# Fitting a nanobody to a Streptomyces anti-sigma factor antagonist

This site on a Streptomyces anti-sigma factor antagonist mixes two kinds of chemistry. Aromatic and aliphatic side chains lie beside aspartates, an arginine and a serine, so a binder must cover nonpolar surface while leaving the polar groups either water or a partner.

The target sequence is: MTARQVGDAIVLALRGDLDLESIAPLAPAVGEAGRTVTGPVVVDLSGVDFADSTTVNVLLRARGELGARLRLAQPSAFVRRLFDVIGLEQALPVYETVEDALAVTGPAG

The starting nanobody is: QLQLVESGGGLVQAGGSMRLSCAASRNLIPYTVGWHRQAPGKQRELVAKIFDDFTKYADSVKGRFTISRDNTKNTVYLQMNSLKVEDTAVYYCAADDLITGPYYWGQGTQVTVSS

A model of the two together, with the target as the first chain:
């Protein structure tokens, strides 16, 4: 997992096979990002090869804490299929690119 | 509840092949299904997993083992080729419910590879 600041936003990039161990840094990173900036916290999902319920739970909790400031972007083919199967698109809106997620002004909803 | 039943284990000579089956009591579409194994005195380890058409393998089995699924039979398979003595273990089928989060486990099937 990597983090970078873009203006008043932070982008967190996930990669690889996400399980209980490898997803563990995400919740504290989202919390720190939310305190560090006033803009969106964007999670870049383009590198996610696999995920399980622990990743879904972390993302849902992060959405609960940050609301519309948490933005998900660049879903991999795996992530697209996962969200379609479990029906999460309305609860966790996903932007096609990180640039799209960064360009959104104000709360999405 | 989801029930998983493994079959196909047994004794095989090194260099041989074997196919394991994991039959489920219902549809596996919302699950990531995996094969795990536990050798005597070792921790249980992931061998392979499948979600829809997406697969992942442990490095130790890559190129020798193939995971696949048949959704019409609610069954996941593990084709094991070029078997080695170190592949000897109890093999467990597991399913991760991506919505609710609990893992479901089968009872296990013994695979023994003799030299």

Numbering runs sequentially along each chain, not by an antibody scheme. The target's helices supply Ser53, Val56, Ala77, Phe78, Arg81, Leu82, Val85 and Ile86, and its loops supply Asp17, Phe50, Ala51 and Asp52.

All structures and binding changes here are computed, not measured. Each mutant is made from the baseline, the best nanobody so far, and compared with it.

## Phenylalanine 51 to tyrosine

Binder Phe51, in CDR2, sits among target Phe50, Phe78, Arg81, Leu82 and Val85. Changing it to tyrosine sharply decreases predicted affinity.

The mutant has no reliably modelled pose. Tyrosine adds only a hydroxyl, which suggests that this largely nonpolar site lacks either room or a hydrogen-bond partner for it.

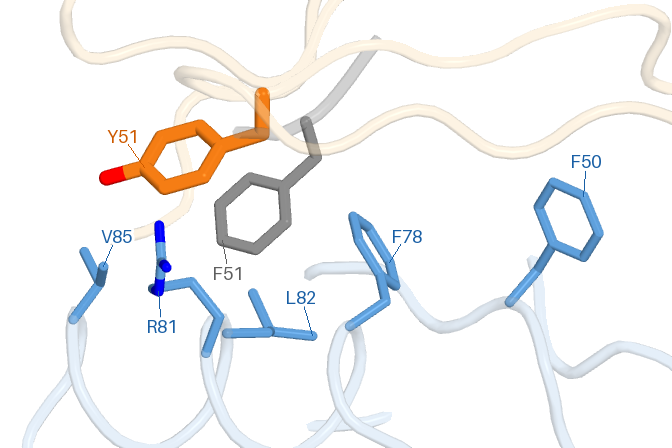
Phenylalanine 51 to tyrosine, with the old side chain gray, the new one orange, and target Phe50, Phe78, Arg81, Leu82 and Val85 blue. Each close-up shows one of several predicted models, with close polar atoms joined by dashes; only those that persist from model to model count as bonds in the text.

## Phenylalanine 51 to tyrosine and leucine 98 to histidine

The same tyrosine now comes with histidine in place of CDR3 Leu98, which touches target Asp52, Leu82 and Ile86. The prediction is a much worse binder.

Again the binding geometry is uncertain. Since the tyrosine alone produces a large loss, the effect of the histidine cannot be read from this pair.

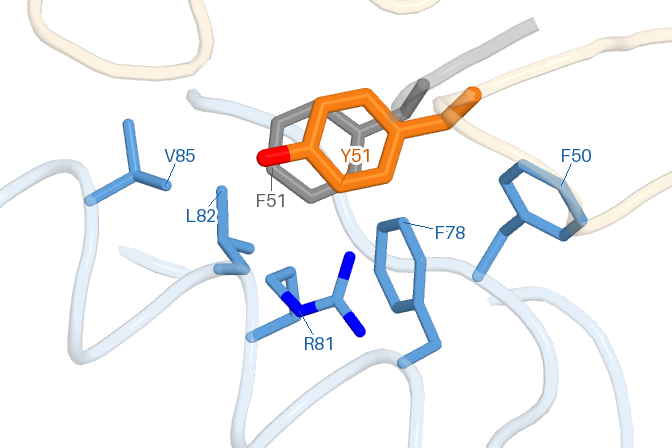
Phenylalanine 51 to tyrosine in the double mutant, among target Phe50, Phe78, Arg81, Leu82 and Val85.

## Proline 30 to isoleucine

Binder Pro30, in CDR1, only grazes target Val85. With isoleucine here, the nanobody is expected to bind more tightly than the baseline, and the mutation is carried forward.

Ile30 rests against Val85. The added hydrophobic contact is a plausible cause, though removing the proline ring may also let the loop settle differently.

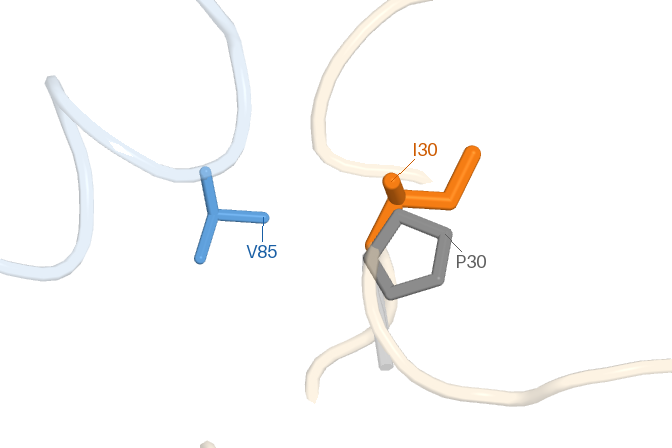
Proline 30 to isoleucine beside target Val85.

## Lysine 49 to tyrosine

Binder Lys49, in CDR2, forms a salt bridge with target Asp17 and lies against target Phe50. The computed outcome of substituting tyrosine is a large loss of binding.

No dependable pose emerges. Tyrosine gives up the positive charge, and its rigid ring may fit poorly where a slender, flexible chain lies comfortably.

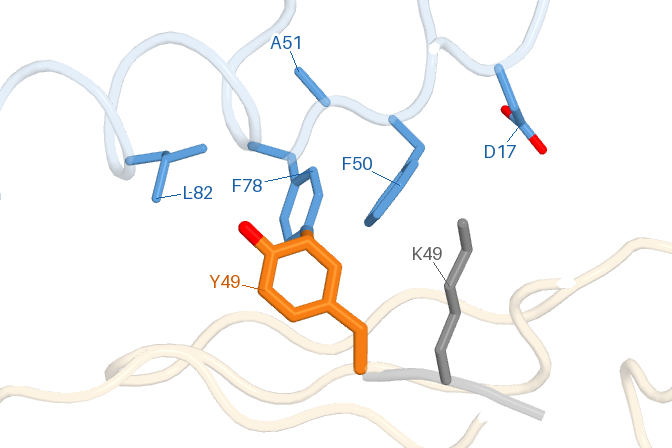
Lysine 49 to tyrosine near target Asp17, Phe50 and Phe78.

## Phenylalanine 54 to valine and leucine 98 to proline

Binder Phe54, in CDR2, contacts target Phe50, Ala77, Phe78 and Arg81, while binder Leu98 now meets target Asp52 and Leu82. Changing them to valine and proline greatly lowers modelled affinity.

The mutant cannot be placed on the target with confidence. Both side chains shrink, and proline also restricts the CDR3 backbone, so either mutation or both could be responsible.

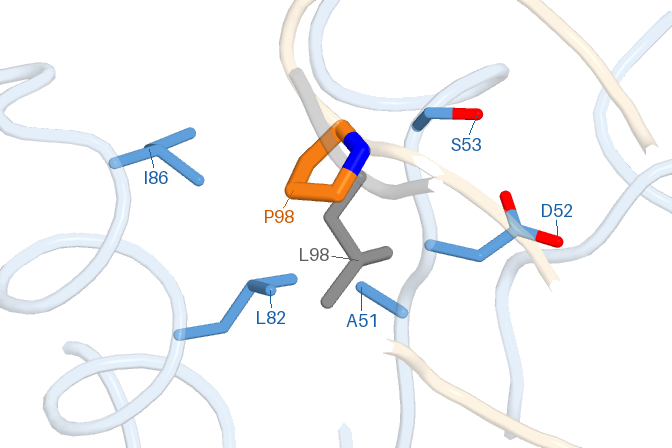
Leucine 98 to proline near target Asp52, Ser53, Leu82 and Ile86.

## Isoleucine 30 to valine

Binder Ile30 leans on target Val85, and valine shortens it by one carbon. This is predicted to be a neutral change, so the baseline keeps isoleucine.

Val30 only brushes Val85. Close packing there therefore seems dispensable, and the earlier gain may owe more to replacing proline.

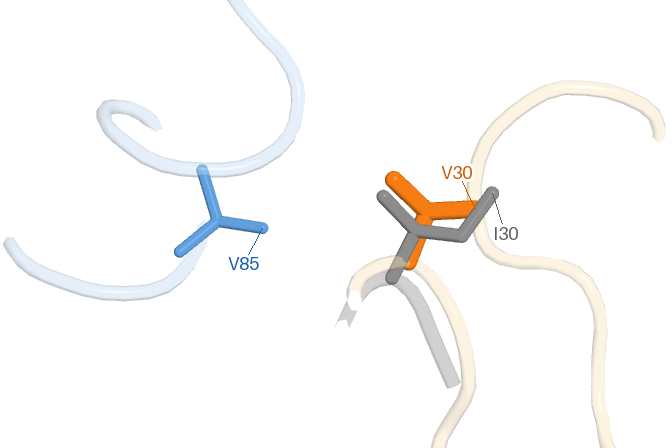
Isoleucine 30 to valine beside target Val85.

## Glycine 101 to lysine

Binder Gly101, in CDR3, makes marginal contact with target Ser53. The lysine mutant is expected to bind less tightly than the baseline.

Lys101 finds no lasting partner, and binder Phe51 loses contact with target Phe50. The loop may need glycine's small size or flexibility, but the contacts do not settle the cause.

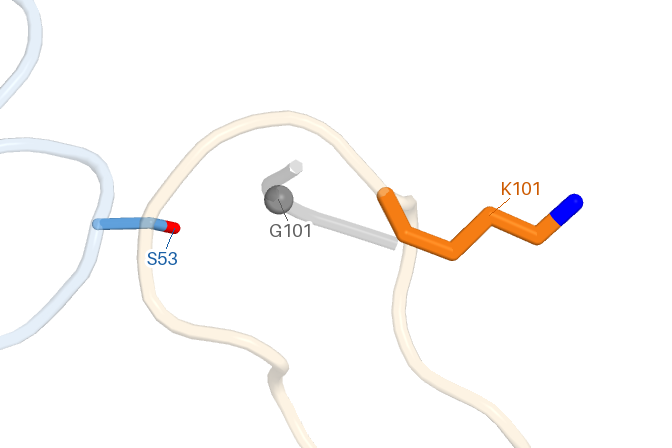
Glycine 101 to lysine near target Ser53.

## Phenylalanine 51 to methionine

Methionine replaces the binder ring lodged among target Phe50, Phe78, Arg81, Leu82 and Val85. The outcome is a steep fall in predicted binding.

There is no trustworthy pose to inspect. Methionine is nonpolar but flexible and not aromatic, so hydrophobicity alone appears insufficient at this position.

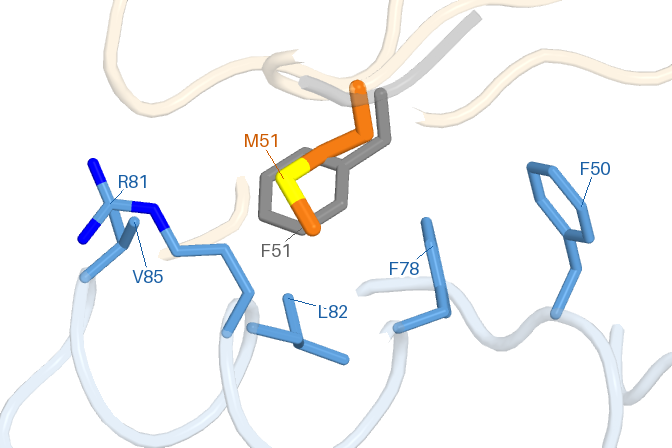
Phenylalanine 51 to methionine among target Phe50, Phe78, Arg81, Leu82 and Val85.

## Phenylalanine 51 to tryptophan and phenylalanine 54 to leucine

Both binder rings touch target Phe50, Phe78 and Arg81, with Phe51 also reaching target Leu82 and Val85, and Phe54 target Ala77. Enlarging the first to tryptophan and trimming the second to leucine strongly decreases computed affinity.

The pose is unresolved. Tryptophan may crowd its site while leucine covers too little surface, but the two effects cannot be separated.

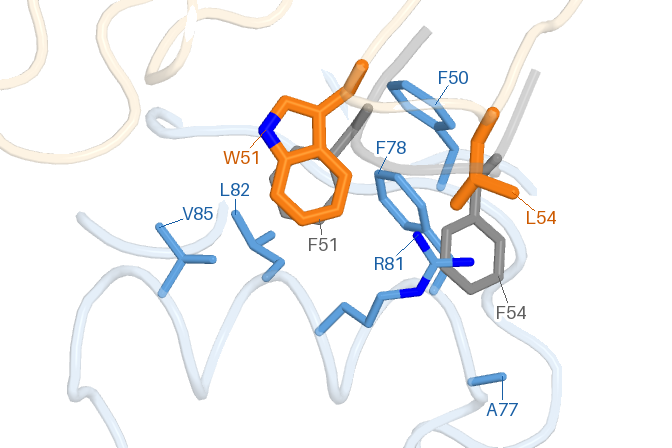
Phenylalanine 51 to tryptophan and phenylalanine 54 to leucine, with target Phe50, Ala77, Phe78, Arg81, Leu82 and Val85.

## Threonine 32 to tyrosine

Binder Thr32, in CDR1, lies against target Phe50. Tyrosine here is predicted to make a far worse binder.

No convincing bound arrangement is found. A likely explanation is that the long aromatic side chain overfills the space that threonine occupies.

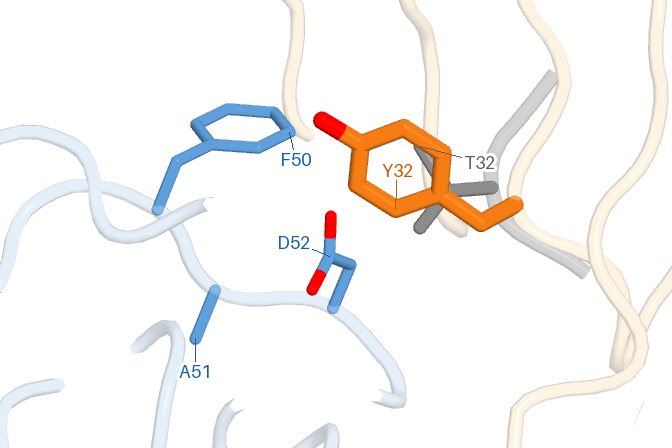
Threonine 32 to tyrosine beside target Phe50, Ala51 and Asp52.

## Threonine 32 to isoleucine

The same binder threonine, next to target Phe50, now becomes isoleucine. This mutant is expected to hold the target more tightly, and it becomes the baseline.

Ile32 touches both Phe50 and Asp52 of the target. Binder Leu98 gains contact with target Ser53, while binder Phe51 loses target Phe50, a contact that is apparently expendable. Isoleucine keeps threonine's branching near the backbone and probably helps by adding nonpolar surface without a ring's bulk.

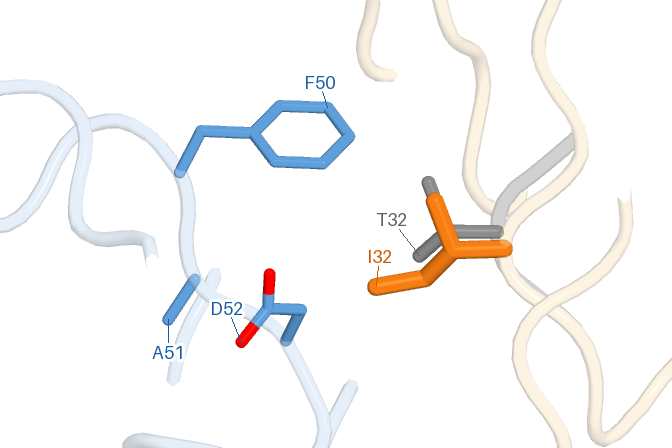
Threonine 32 to isoleucine beside target Phe50, Ala51 and Asp52.

## Isoleucine 29 to valine and proline 102 to glycine

Binder Ile29, in CDR1, skims target Val85, and binder Pro102, in CDR3, has no persistent target contact. With valine and glycine in their places, the prediction is a better binder, and both mutations join the baseline.

Val29 still skims Val85 and Gly102 has no stable partner, so contacts do not explain the gain. Altered loop conformation is possible, and neither mutation can be credited alone.

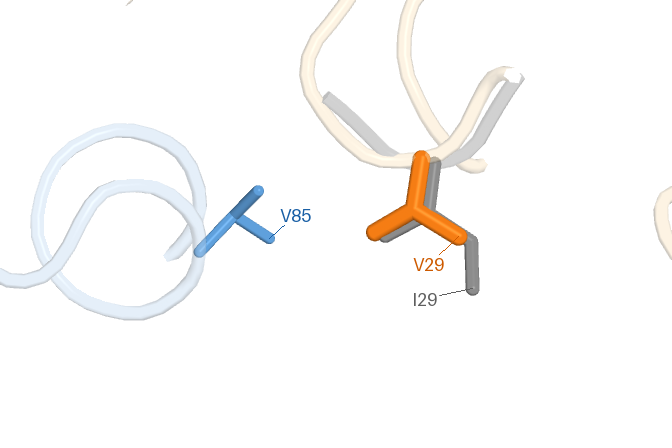
Isoleucine 29 to valine near target Val85.

## Isoleucine 99 to leucine

Binder Ile99, in CDR3, rests on target Ile86. Changing it to leucine leaves predicted affinity essentially unaltered, and Ile99 stays.

Leu99 keeps that contact, and binder Ile30 now reaches Ile86 too. This position seems to accept either branching pattern.

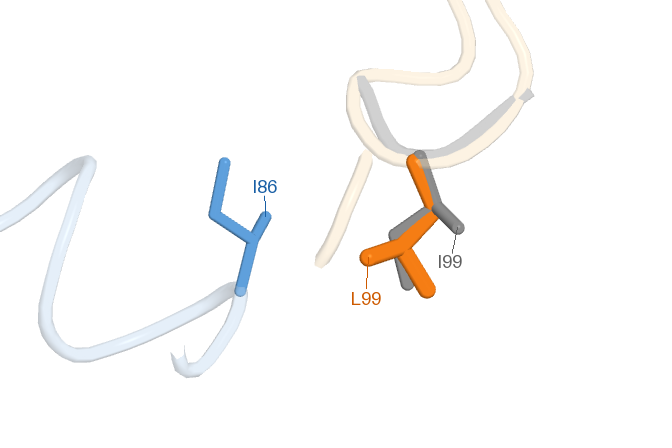
Isoleucine 99 to leucine beside target Ile86.

## Leucine 98 to glutamate

Binder Leu98 now contacts target Asp52, Ser53, Leu82 and Ile86. Glutamate here gives what is modelled as a much weaker binder.

Glu98 still meets Asp52, Leu82 and Ile86 and hydrogen-bonds to the Ser53 backbone, while binder Ile30 gains packing with target Val85. However, binder Asp96 loses its packing and hydrogen bonds with target Ser53. The new bond probably cannot repay that loss, or the cost of placing a negative charge beside an aspartate and nonpolar side chains.

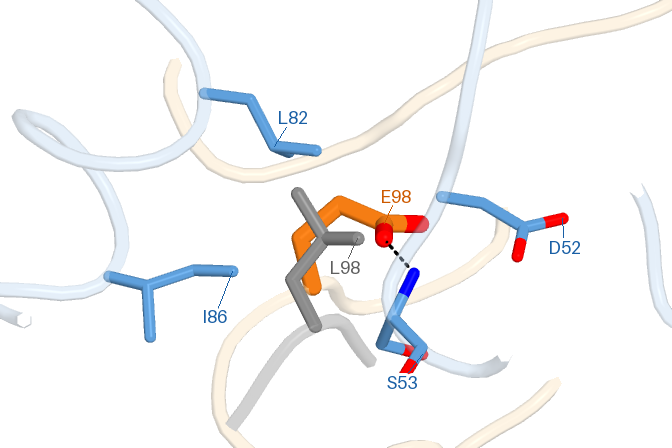
Leucine 98 to glutamate among target Asp52, Ser53, Leu82 and Ile86.

## Phenylalanine 54 to valine

Binder Phe54, which spans target Phe50, Ala77, Phe78 and Arg81, now becomes valine with no accompanying mutation. The mutant is expected to bind more weakly than the baseline.

Val54 retains Phe50 and Phe78 but no longer reaches Ala77 or Arg81. The ring's value seems to lie in bridging the target's loop and this stretch of helix.

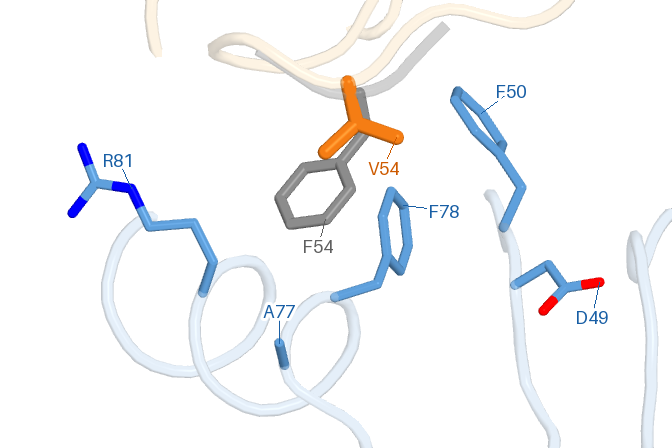
Phenylalanine 54 to valine near target Phe50, Ala77, Phe78 and Arg81.

## Lysine 49 to tryptophan and lysine 56 to arginine

In this baseline, both CDR2 lysines touch target Phe50, and it is Lys56 that lies against target Asp17 and forms the salt bridge. The computed outcome of introducing tryptophan and arginine is a large loss of binding.

Trp49 contacts target Phe50 and Phe78, Arg56 keeps the salt bridge but loses its packing, and binder Ile30 gains contact with target Val85. The new contacts do not explain so large a loss. Poor tolerance of rings at position 49 would fit the tyrosine result, but arginine may also contribute.

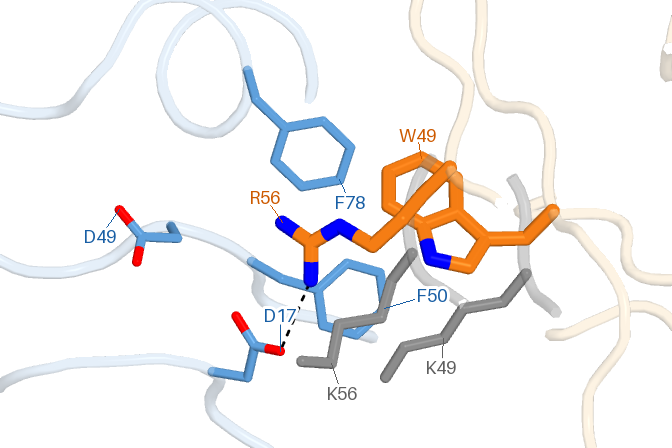
Lysine 49 to tryptophan and lysine 56 to arginine near target Asp17, Phe50 and Phe78.

## Isoleucine 30 to threonine and isoleucine 99 to valine

Binder Ile30 only grazes target Val85 in this baseline, while binder Ile99 sits on target Ile86. Changing them to threonine and valine does not appreciably alter predicted affinity, so neither is kept.

Both new residues contact Ile86. These positions appear to tolerate smaller branched side chains, although opposing effects could be cancelling.

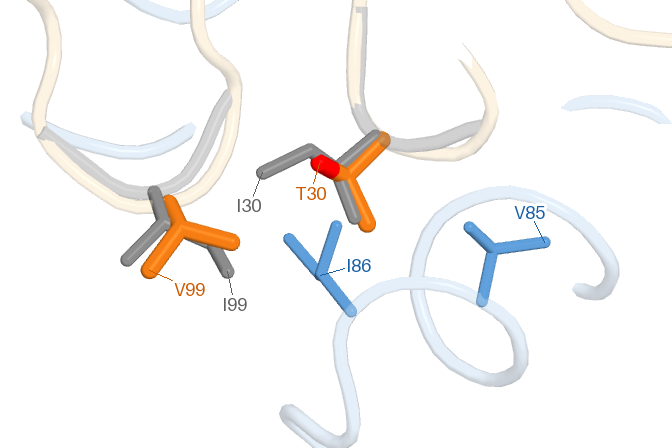
Isoleucine 30 to threonine and isoleucine 99 to valine beside target Val85 and Ile86.

## The resulting nanobody

The best design carries isoleucine 29 to valine, proline 30 to isoleucine, threonine 32 to isoleucine and proline 102 to glycine. It is predicted to bind far better than the starting nanobody, with a confidently modelled interface.

Its sequence is: QLQLVESGGGLVQAGGSMRLSCAASRNLVIYIVGWHRQAPGKQRELVAKIFDDFTKYADSVKGRFTISRDNTKNTVYLQMNSLKVEDTAVYYCAADDLITGGYYWGQGTQVTVSS

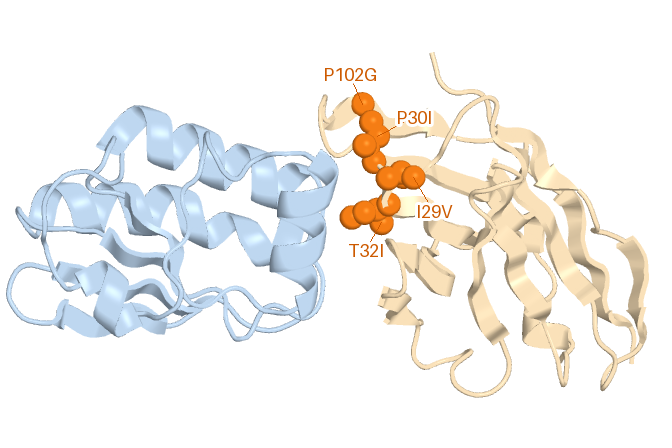
The final complex, with the target pale blue, the binder pale orange and the side chains that differ from the start as orange spheres.

## What this target wants from a binder

The predictions favor a nonpolar core built on two CDR2 phenylalanines. Binder Phe51 sits against target Phe78, Arg81, Leu82 and Val85, and binder Phe54 bridges from target Phe50 to the helix. Beside them, branched aliphatic side chains suit binder position 32, over target Phe50 and Asp52, and positions 98 and 99, which together cover target Leu82 and Ile86.

Around this core, the favored design pairs binder Lys56 with target Asp17, binder Asp52 with target Arg81, and binder Asp96 with target Ser53, though none of these is tested by a single mutation. It also keeps the slender binder Lys49 against target Phe50 and glycine at position 101. Positions 30 and 99 look forgiving of modest changes among branched residues, while Val29 and Gly102 are supported only as a pair.

The predictions argue against replacing Phe51 even with close relatives, shrinking Phe54, putting large aromatic rings at binder positions 32 or 49, keeping proline at 30, or placing a negative charge at 98.